# Fitting a helical minibinder to a PPE domain

How does a small protein cover a long stretch of aromatic and aliphatic side chains with charged and polar groups scattered among them? It has to shield the greasy surface from water while leaving the polar groups with partners or solvent. That is the problem posed by this largely helical site on a PPE domain-containing protein from *Carbonactinospora thermoautotrophica*.

Target sequence: MVSREDHIRMWQEIHAGDPMRINSAGSGWNQLANDYAIVAARLREEIAKSAHVWQGQAAEEFRAELSKLEQRTRGFIEQASGFGEVMFALAKALGEAQSRMPEVPPERNIFQEGYAEAKEFVTGE

The binder has 85 residues and meets the site with two helices.

Starting sequence: MAEAIEAQRDILDVLDDLEKVNKKPQKFLEEQIEEGDDDNSELTRRLRRVLRALRGTIDYVDYLDDVLSELAAKAEKKAKKKKKK

Structure prediction before any mutation:
Amino acid sequence: MVSREDHIRMWQEIHAGDPMRINSAGSGWNQLANDYAIVAARLREEIAKSAHVWQGQAAEEFRAELSKLEQRTRGFIEQASGFGEVMFALAKALGEAQSRMPEVPPERNIFQEGYAEAKEFVTGE
Amino acid sequence: MAEAIEAQRDILDVLDDLEKVNKKPQKFLEEQIEEGDDDNSELTRRLRRVLRALRGTIDYVDYLDDVLSELAAKAEKKAKKKKKK
């Protein structure tokens, strides 16, 4: 059974979030994934180019380590893209929840509800 | 020879770029974890796992930078000795 205090806390947690900030964070994660992709491609290119002019056991061992680093970097591309997708989905769900879940108890204090929303971090500016 | 040293320096430049790219999410993740009210939330635990992996990768980049810088310095010394002959 959800108490009145629990319902108020849930409402406050939903309205403390800012869908526009979360959406902007998602865009930031996508830009980061692109930055990782560019650097990973450069690393792969430089590894391959170095094999033509820098040879020997130490060079081969170092290139193996660089290939491991490239794999780690490509892993971050996927994680950053995944975070971006999660942030976009969260922003959409939060925005919908905010428009459908009024403060409880909301009766008789309609202007207080509007004041709370105006004062909340929904301004997104 | 000179081409190998140049290739080594090109790799060092890429490692520098990778460090710059890694620093952006490091600060963001640290701020989000500190700002969070619930240290035990699933989101916070996920952010901490990513932050640990990122810090480990930053350390790995620093290590490879050090190793390659030493290799390049040794190669330059050998090239100078050959030129003096």
């Amino acid at each position: 059974m959800v108490s009145r205090e629990d319902h108020i806390r849930m409402w406050q947690e939903i309205h403390a979030g800012d869908p526009m900030r979360i959406n902007s964070a998602g865009s930031g994660w996508n830009q980061l994934a692109n930055d990782y992709a560019i650097v990973a491609a450069r690393l792969r290119e430089e590894i391959a180019k170095s094999a033509h002019v820098w040879q020997g056991q130490a060079a081969e061992e170092f290139r193996a380590e660089l290939s491991k680093l490239e794999q780690r970097t490509r892993g971050f591309i996927e994680q950053a893209s995944g975070f971006g997708e999660v942030m976009f989905a969260l922003a959409k769900a939060l925005g919908e929840a905010q428009s459908r879940m009024p403060e409880v108890p909301p009766e008789r204090n309609i202007f207080q509800e509007g004041y709370a929303e105006a004062k909340e971090f929904v301004t997104g500016e | 020879m000179a081409e190998a040293i140049e290739a080594q320096r090109d790799i060092l430049d890429v490692l520098d770029d990778l460090e710059k790219v890694n620093k952006k999410p490091q600060k963001f993740l640290e701020e989000q974890i500190e700002e969070g009210d619930d240290d035990n939330s699933e989101l916070t635990r996920r952010l901490r796992r990513v932050l640990r992996a990122l810090r480990g990768t930053i350390d790995y980049v620093d290590y490879l930078d050090d190793v390659l810088s030493e290799l390049a310095a040794k190669a330059e010394k050998k090239a100078k000795k050959k030129k003096k002959k």

All the complexes here are computer models, so every outcome is a prediction rather than a measurement. Each design makes one edit to the current lead, the best design so far, and is ranked against it.

## 1. L64F

What happens when a leucine in the binder's second helix becomes aromatic? With L64F, the design ranks far lower, and the starting design remains the current lead. Leu64 lies against target Phe62 and Glu65. The edited binder cannot be placed reliably, so its contacts are unknown, and crowding by the ring is only a guess.

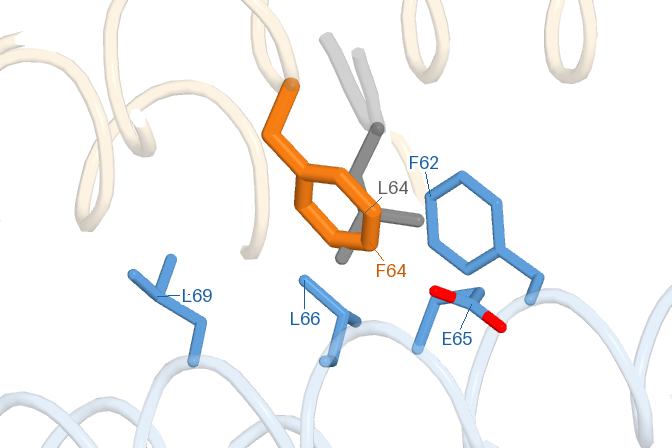
L64F, with the old side chain in gray, the new one in orange, and target Phe62, Glu65, Leu66 and Leu69 in blue. The close-ups each come from a single predicted structure, whose polar contacts are dashed; the discussion ignores those that don't recur across predictions.

## 2. V50W

How does tryptophan compare with valine earlier in that helix? V50W ranks higher and becomes the current lead. Val50 touches target Gln79 and Phe83, whereas Trp50 reaches Trp29, Phe76, Gln79 and Ala80. Covering this aromatic patch plausibly outweighs binder Leu29 losing target Trp29. Binder Leu18 also trades target Tyr36 for Thr73.

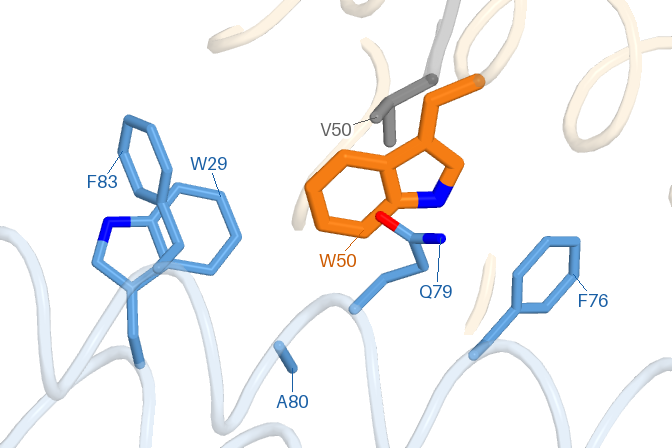
V50W with target Trp29, Phe76, Gln79, Ala80 and Phe83.

## 3. K85Q

Does the charge of the binder's terminal lysine matter? K85Q ranks about the same and is not kept. Neither lysine nor glutamine makes a lasting contact with the target from this position.

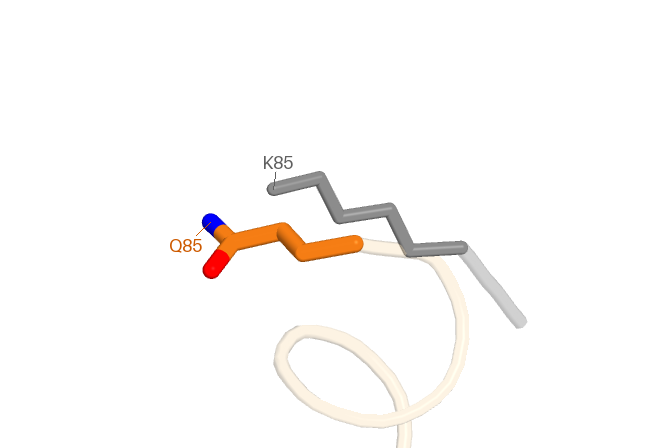
K85Q, with the old binder laid onto the new pose and no target residue near enough to draw.

## 4. W50N

What if binder position 50 carries a small amide? W50N ranks lower, so tryptophan stays. Asn50 hydrogen-bonds to target Gln79 and touches Phe83, which binder Leu43 and Arg46 now also reach, but it gives up target Trp29, Phe76 and Ala80. In this setting, the new bond apparently does not repay the lost aromatic cover.

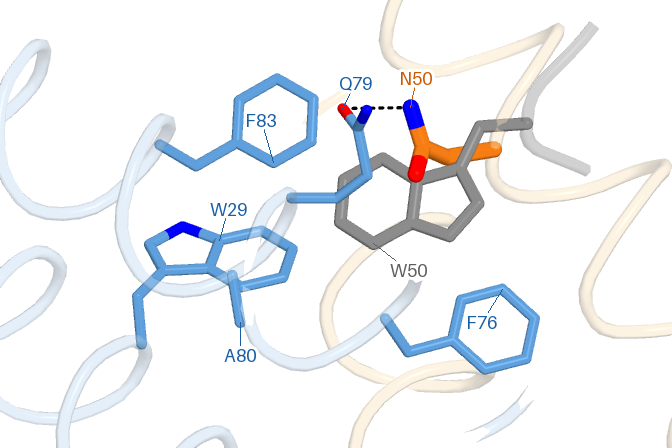
W50N with target Trp29, Phe76, Gln79, Ala80 and Phe83.

## 5. E42A

What comes of trimming binder Glu42 to alanine? E42A leaves the ranking essentially unchanged and is set aside. Alanine touches target Thr123 just as glutamate does, suggesting that the carboxylate adds little.

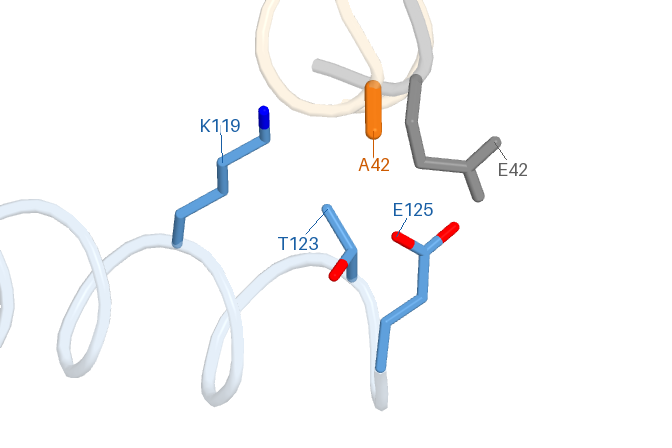
E42A with target Lys119, Thr123 and Glu125.

## 6. L54I

Does it matter where the binder's side chain at position 54 branches? L54I ranks about level with the current lead, which keeps its leucine. Both isomers rest against target Phe76 and probably offer its ring a similar nonpolar surface.

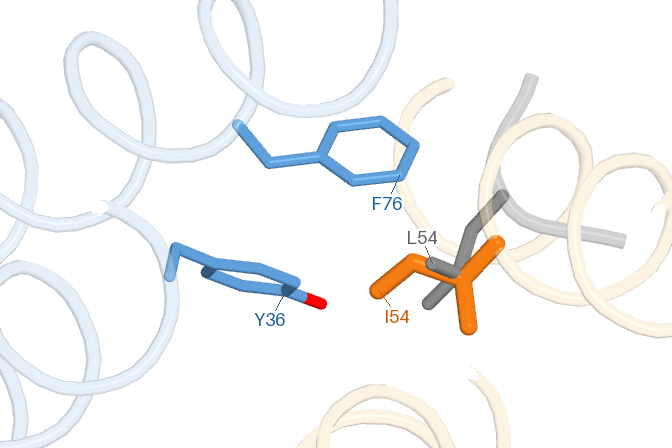
L54I with target Tyr36 and Phe76.

## 7. L68F

How does phenylalanine fare in place of binder Leu68? The L68F design ranks far lower and is dropped. Both side chains meet target Trp54 and Phe62, but binder Ala4 loses its contact with Trp54. The rigid ring may disturb the fit where both binder helices meet that tryptophan, though the contacts alone do not explain so large a fall.

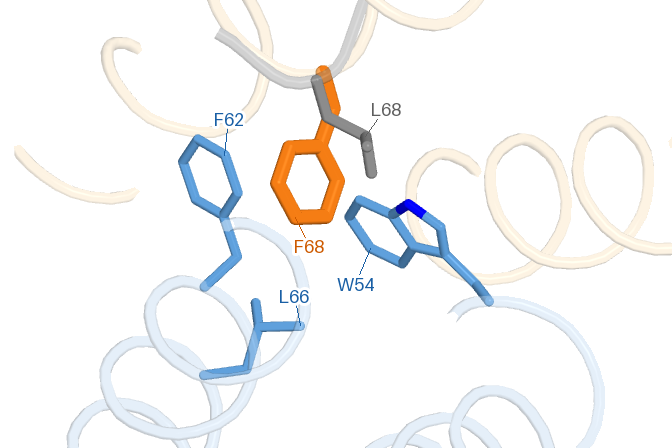
L68F with target Trp54, Phe62 and Leu66.

## 8. Q8R

What does a positive charge do near the start of the binder's first helix? Q8R makes no real difference to the ranking, and Gln8 stays. Either residue lies against target Trp54. Arginine can interact favorably with the face of an aromatic ring, but no net benefit appears here.

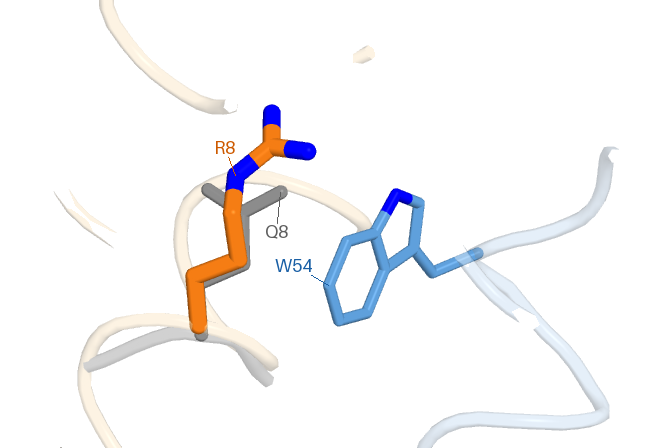
Q8R beside target Trp54.

## 9. V21I

What is one extra carbon worth at binder position 21? V21I ranks lower, and valine is retained. Ile21 keeps valine's contacts with target Asp35 and Tyr36 and adds Val39. Touching more of the target need not mean fitting it better, and this space may already be comfortably filled.

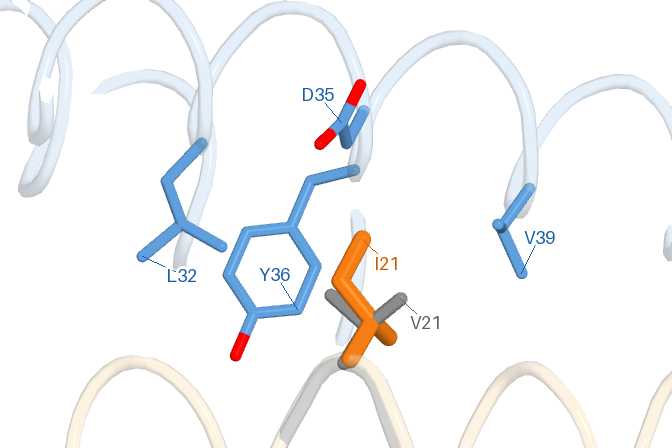
V21I with target Leu32, Asp35, Tyr36 and Val39.

## 10. A4V

And if binder Ala4 grows into valine? With A4V the ranking holds about steady, so the current lead stands. Both residues touch target Trp54. A hydrogen bond appears far away, between binder Trp50 and target Gln79, without any evident payoff.

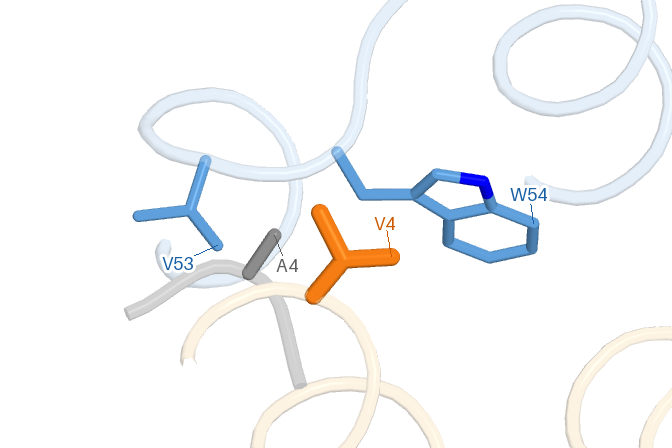
A4V with target Val53 and Trp54.

## 11. L18F

How does the middle of the binder's first helix respond to a ring? L18F ranks lower and is discarded. Phe18 retains leucine's contacts with target Val39, Leu69 and Thr73 and adds target Leu43. Other contacts come and go: binder Lys24, Glu42 and Leu43 lose target Leu32, Thr123 and Val122, respectively. The added bulk may shift how the binder sits.

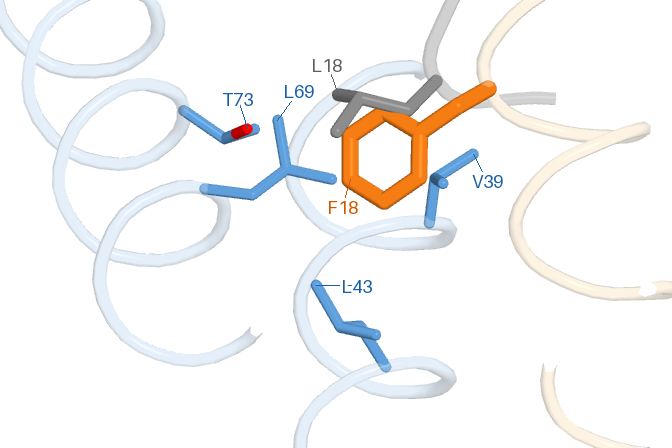
L18F with target Val39, Leu43, Leu69 and Thr73.

## 12. E42D

What if binder Glu42 gets shorter but keeps its charge? E42D ranks on a par with the current lead and is not adopted. Aspartate only grazes target Thr123, which glutamate rests against. Together with the alanine result, this suggests that the position contributes little.

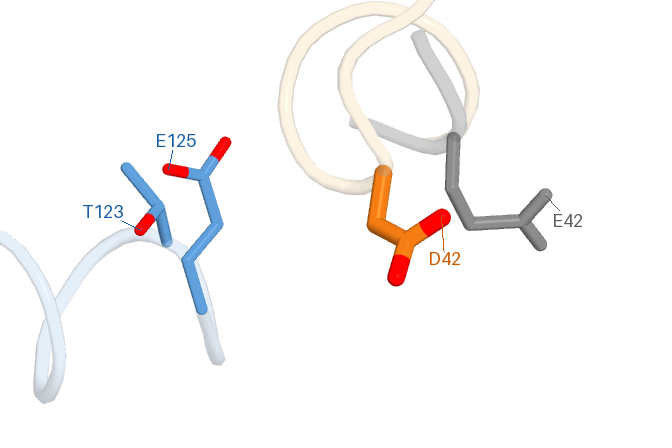
E42D with target Thr123 and Glu125.

## 13. V21N

What follows when binder Val21 turns polar? V21N ranks far lower, so valine stays. Asn21 touches target Val39 in place of Asp35 and Tyr36, and binder Lys24 loses both its salt bridge to target Asp35 and its contact with Leu32. Taken with isoleucine, this points to a spot that prefers something both compact and nonpolar.

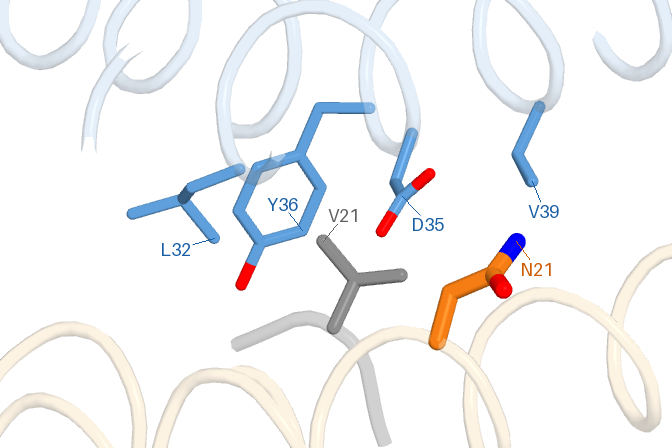
V21N with target Leu32, Asp35, Tyr36 and Val39.

## 14. P25F

What happens when phenylalanine replaces the proline in the binder's first helix? The P25F design ranks higher and takes over as the current lead. Pro25 touches target Trp29 and Leu32, and Phe25 extends that reach to Tyr36 and Phe76. Binder Phe28 also gains target Gly28 and Leu32, while binder Ala53 loses Phe76.

The new ring probably fills space among the target's aromatics. Removing proline, which cannot donate a backbone hydrogen bond, may also steady the helix. This edit cannot separate the two effects.

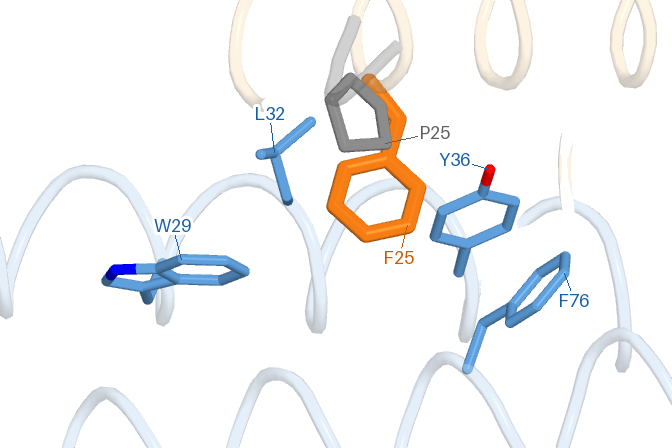
P25F with target Trp29, Leu32, Tyr36 and Phe76.

## 15. L54Y

How does tyrosine compare with binder Leu54? L54Y ranks lower and is not carried forward. Tyr54 still meets target Phe76, but binder Thr57 loses contact with that ring. Since leucine and isoleucine rank alike, tyrosine's greater bulk or its hydroxyl is the likely difficulty.

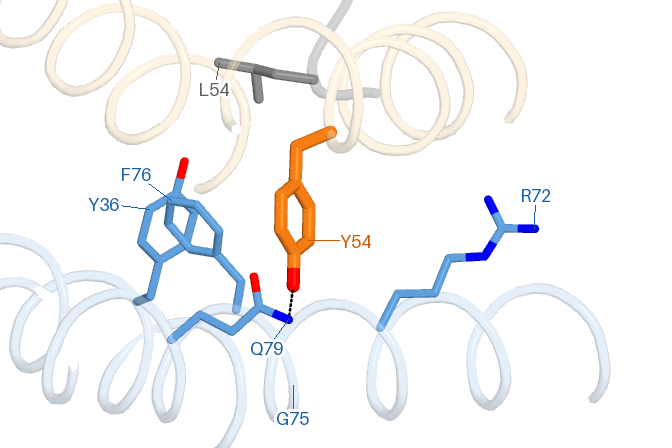
L54Y with target Tyr36, Arg72, Gly75, Phe76 and Gln79.

## 16. W50S

What does serine do in place of binder Trp50? W50S ranks higher and becomes the current lead. Ser50 gives up target Trp29, Phe76 and Ala80, stays against Phe83 and hydrogen-bonds to Gln79. Binder Leu29 and Arg46 also come to rest on target Phe83.

Asparagine bonds to Gln79 too, yet ranks lower, so that bond alone is no explanation. One reading is that binder Phe25 now covers target Trp29 and Phe76, making the bulky tryptophan dispensable. But serine and asparagine are tried in different backgrounds, so serine's smaller size could also matter.

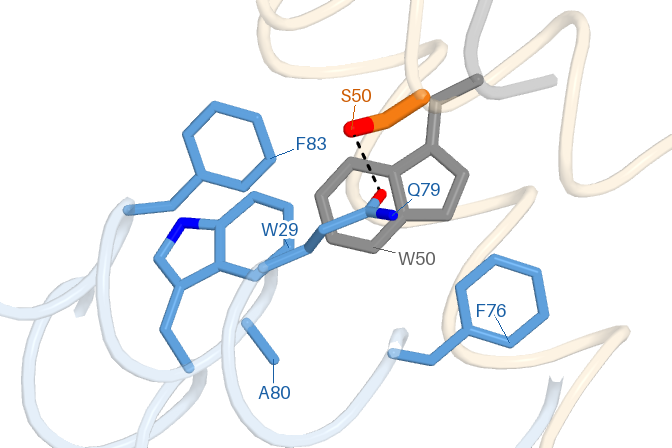
W50S with target Trp29, Phe76, Gln79, Ala80 and Phe83.

## 17. D38P

What does proline do in the loop between the binder's helices? D38P ranks about the same, and Asp38 stays. Proline restricts the backbone, but neither residue holds a steady contact with the target.

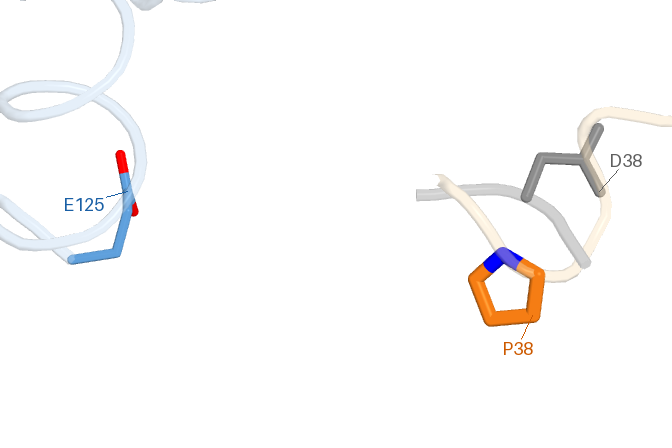
D38P with target Glu125.

## What this target wants from a binder

The best design overall is design 16, which differs from the start by P25F and V50S, the latter reached by way of tryptophan. It ranks far higher than the starting design, and its interface is predicted with confidence.

Final sequence: MAEAIEAQRDILDVLDDLEKVNKKFQKFLEEQIEEGDDDNSELTRRLRRSLRALRGTIDYVDYLDDVLSELAAKAEKKAKKKKKK

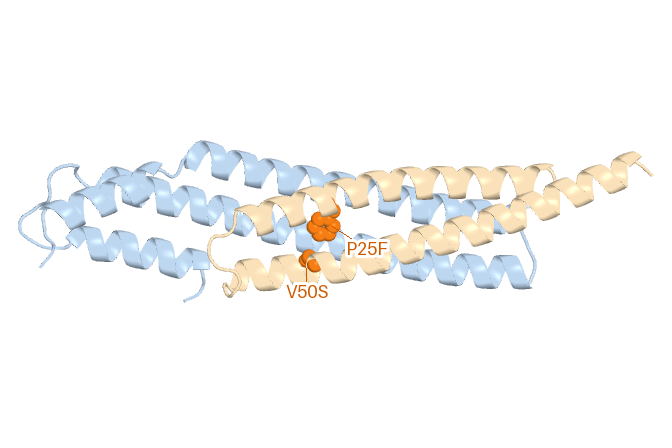
The final complex, with the target in pale blue, the binder in pale orange, and the changed side chains, Phe25 and Ser50, as orange spheres.

The predictions favor a long nonpolar face with side chains of closely matched size. On the binder's first helix, aromatic Phe25 and Phe28 cover the patch around target Trp29, compact Val21 meets target Tyr36, and aliphatic Ile11, Val14 and Leu18 continue the strip. On the second, leucine or isoleucine at position 54 suits target Phe76, and Leu64 and Leu68 suit the region around target Phe62.

With Phe25 present, the predictions prefer a small hydrogen-bonding serine to tryptophan at binder position 50, facing target Gln79. Other modeled polar links, never edited directly, join binder Asp17 to target Arg42, binder Asn22 to target Tyr36, binder Lys24 to target Asp35, and binder Tyr60 to target Glu65.

The predictions disfavor phenylalanine at binder positions 18, 64 and 68, tyrosine at 54, isoleucine or asparagine at 21, and asparagine at 50, at least alongside Pro25. They are indifferent to the edits tried at 4, 8, 38, 42 and 85. Overall, they favor adding a ring where it can reach more of the target's aromatic patch, and keeping aliphatic side chains where leucine already fits.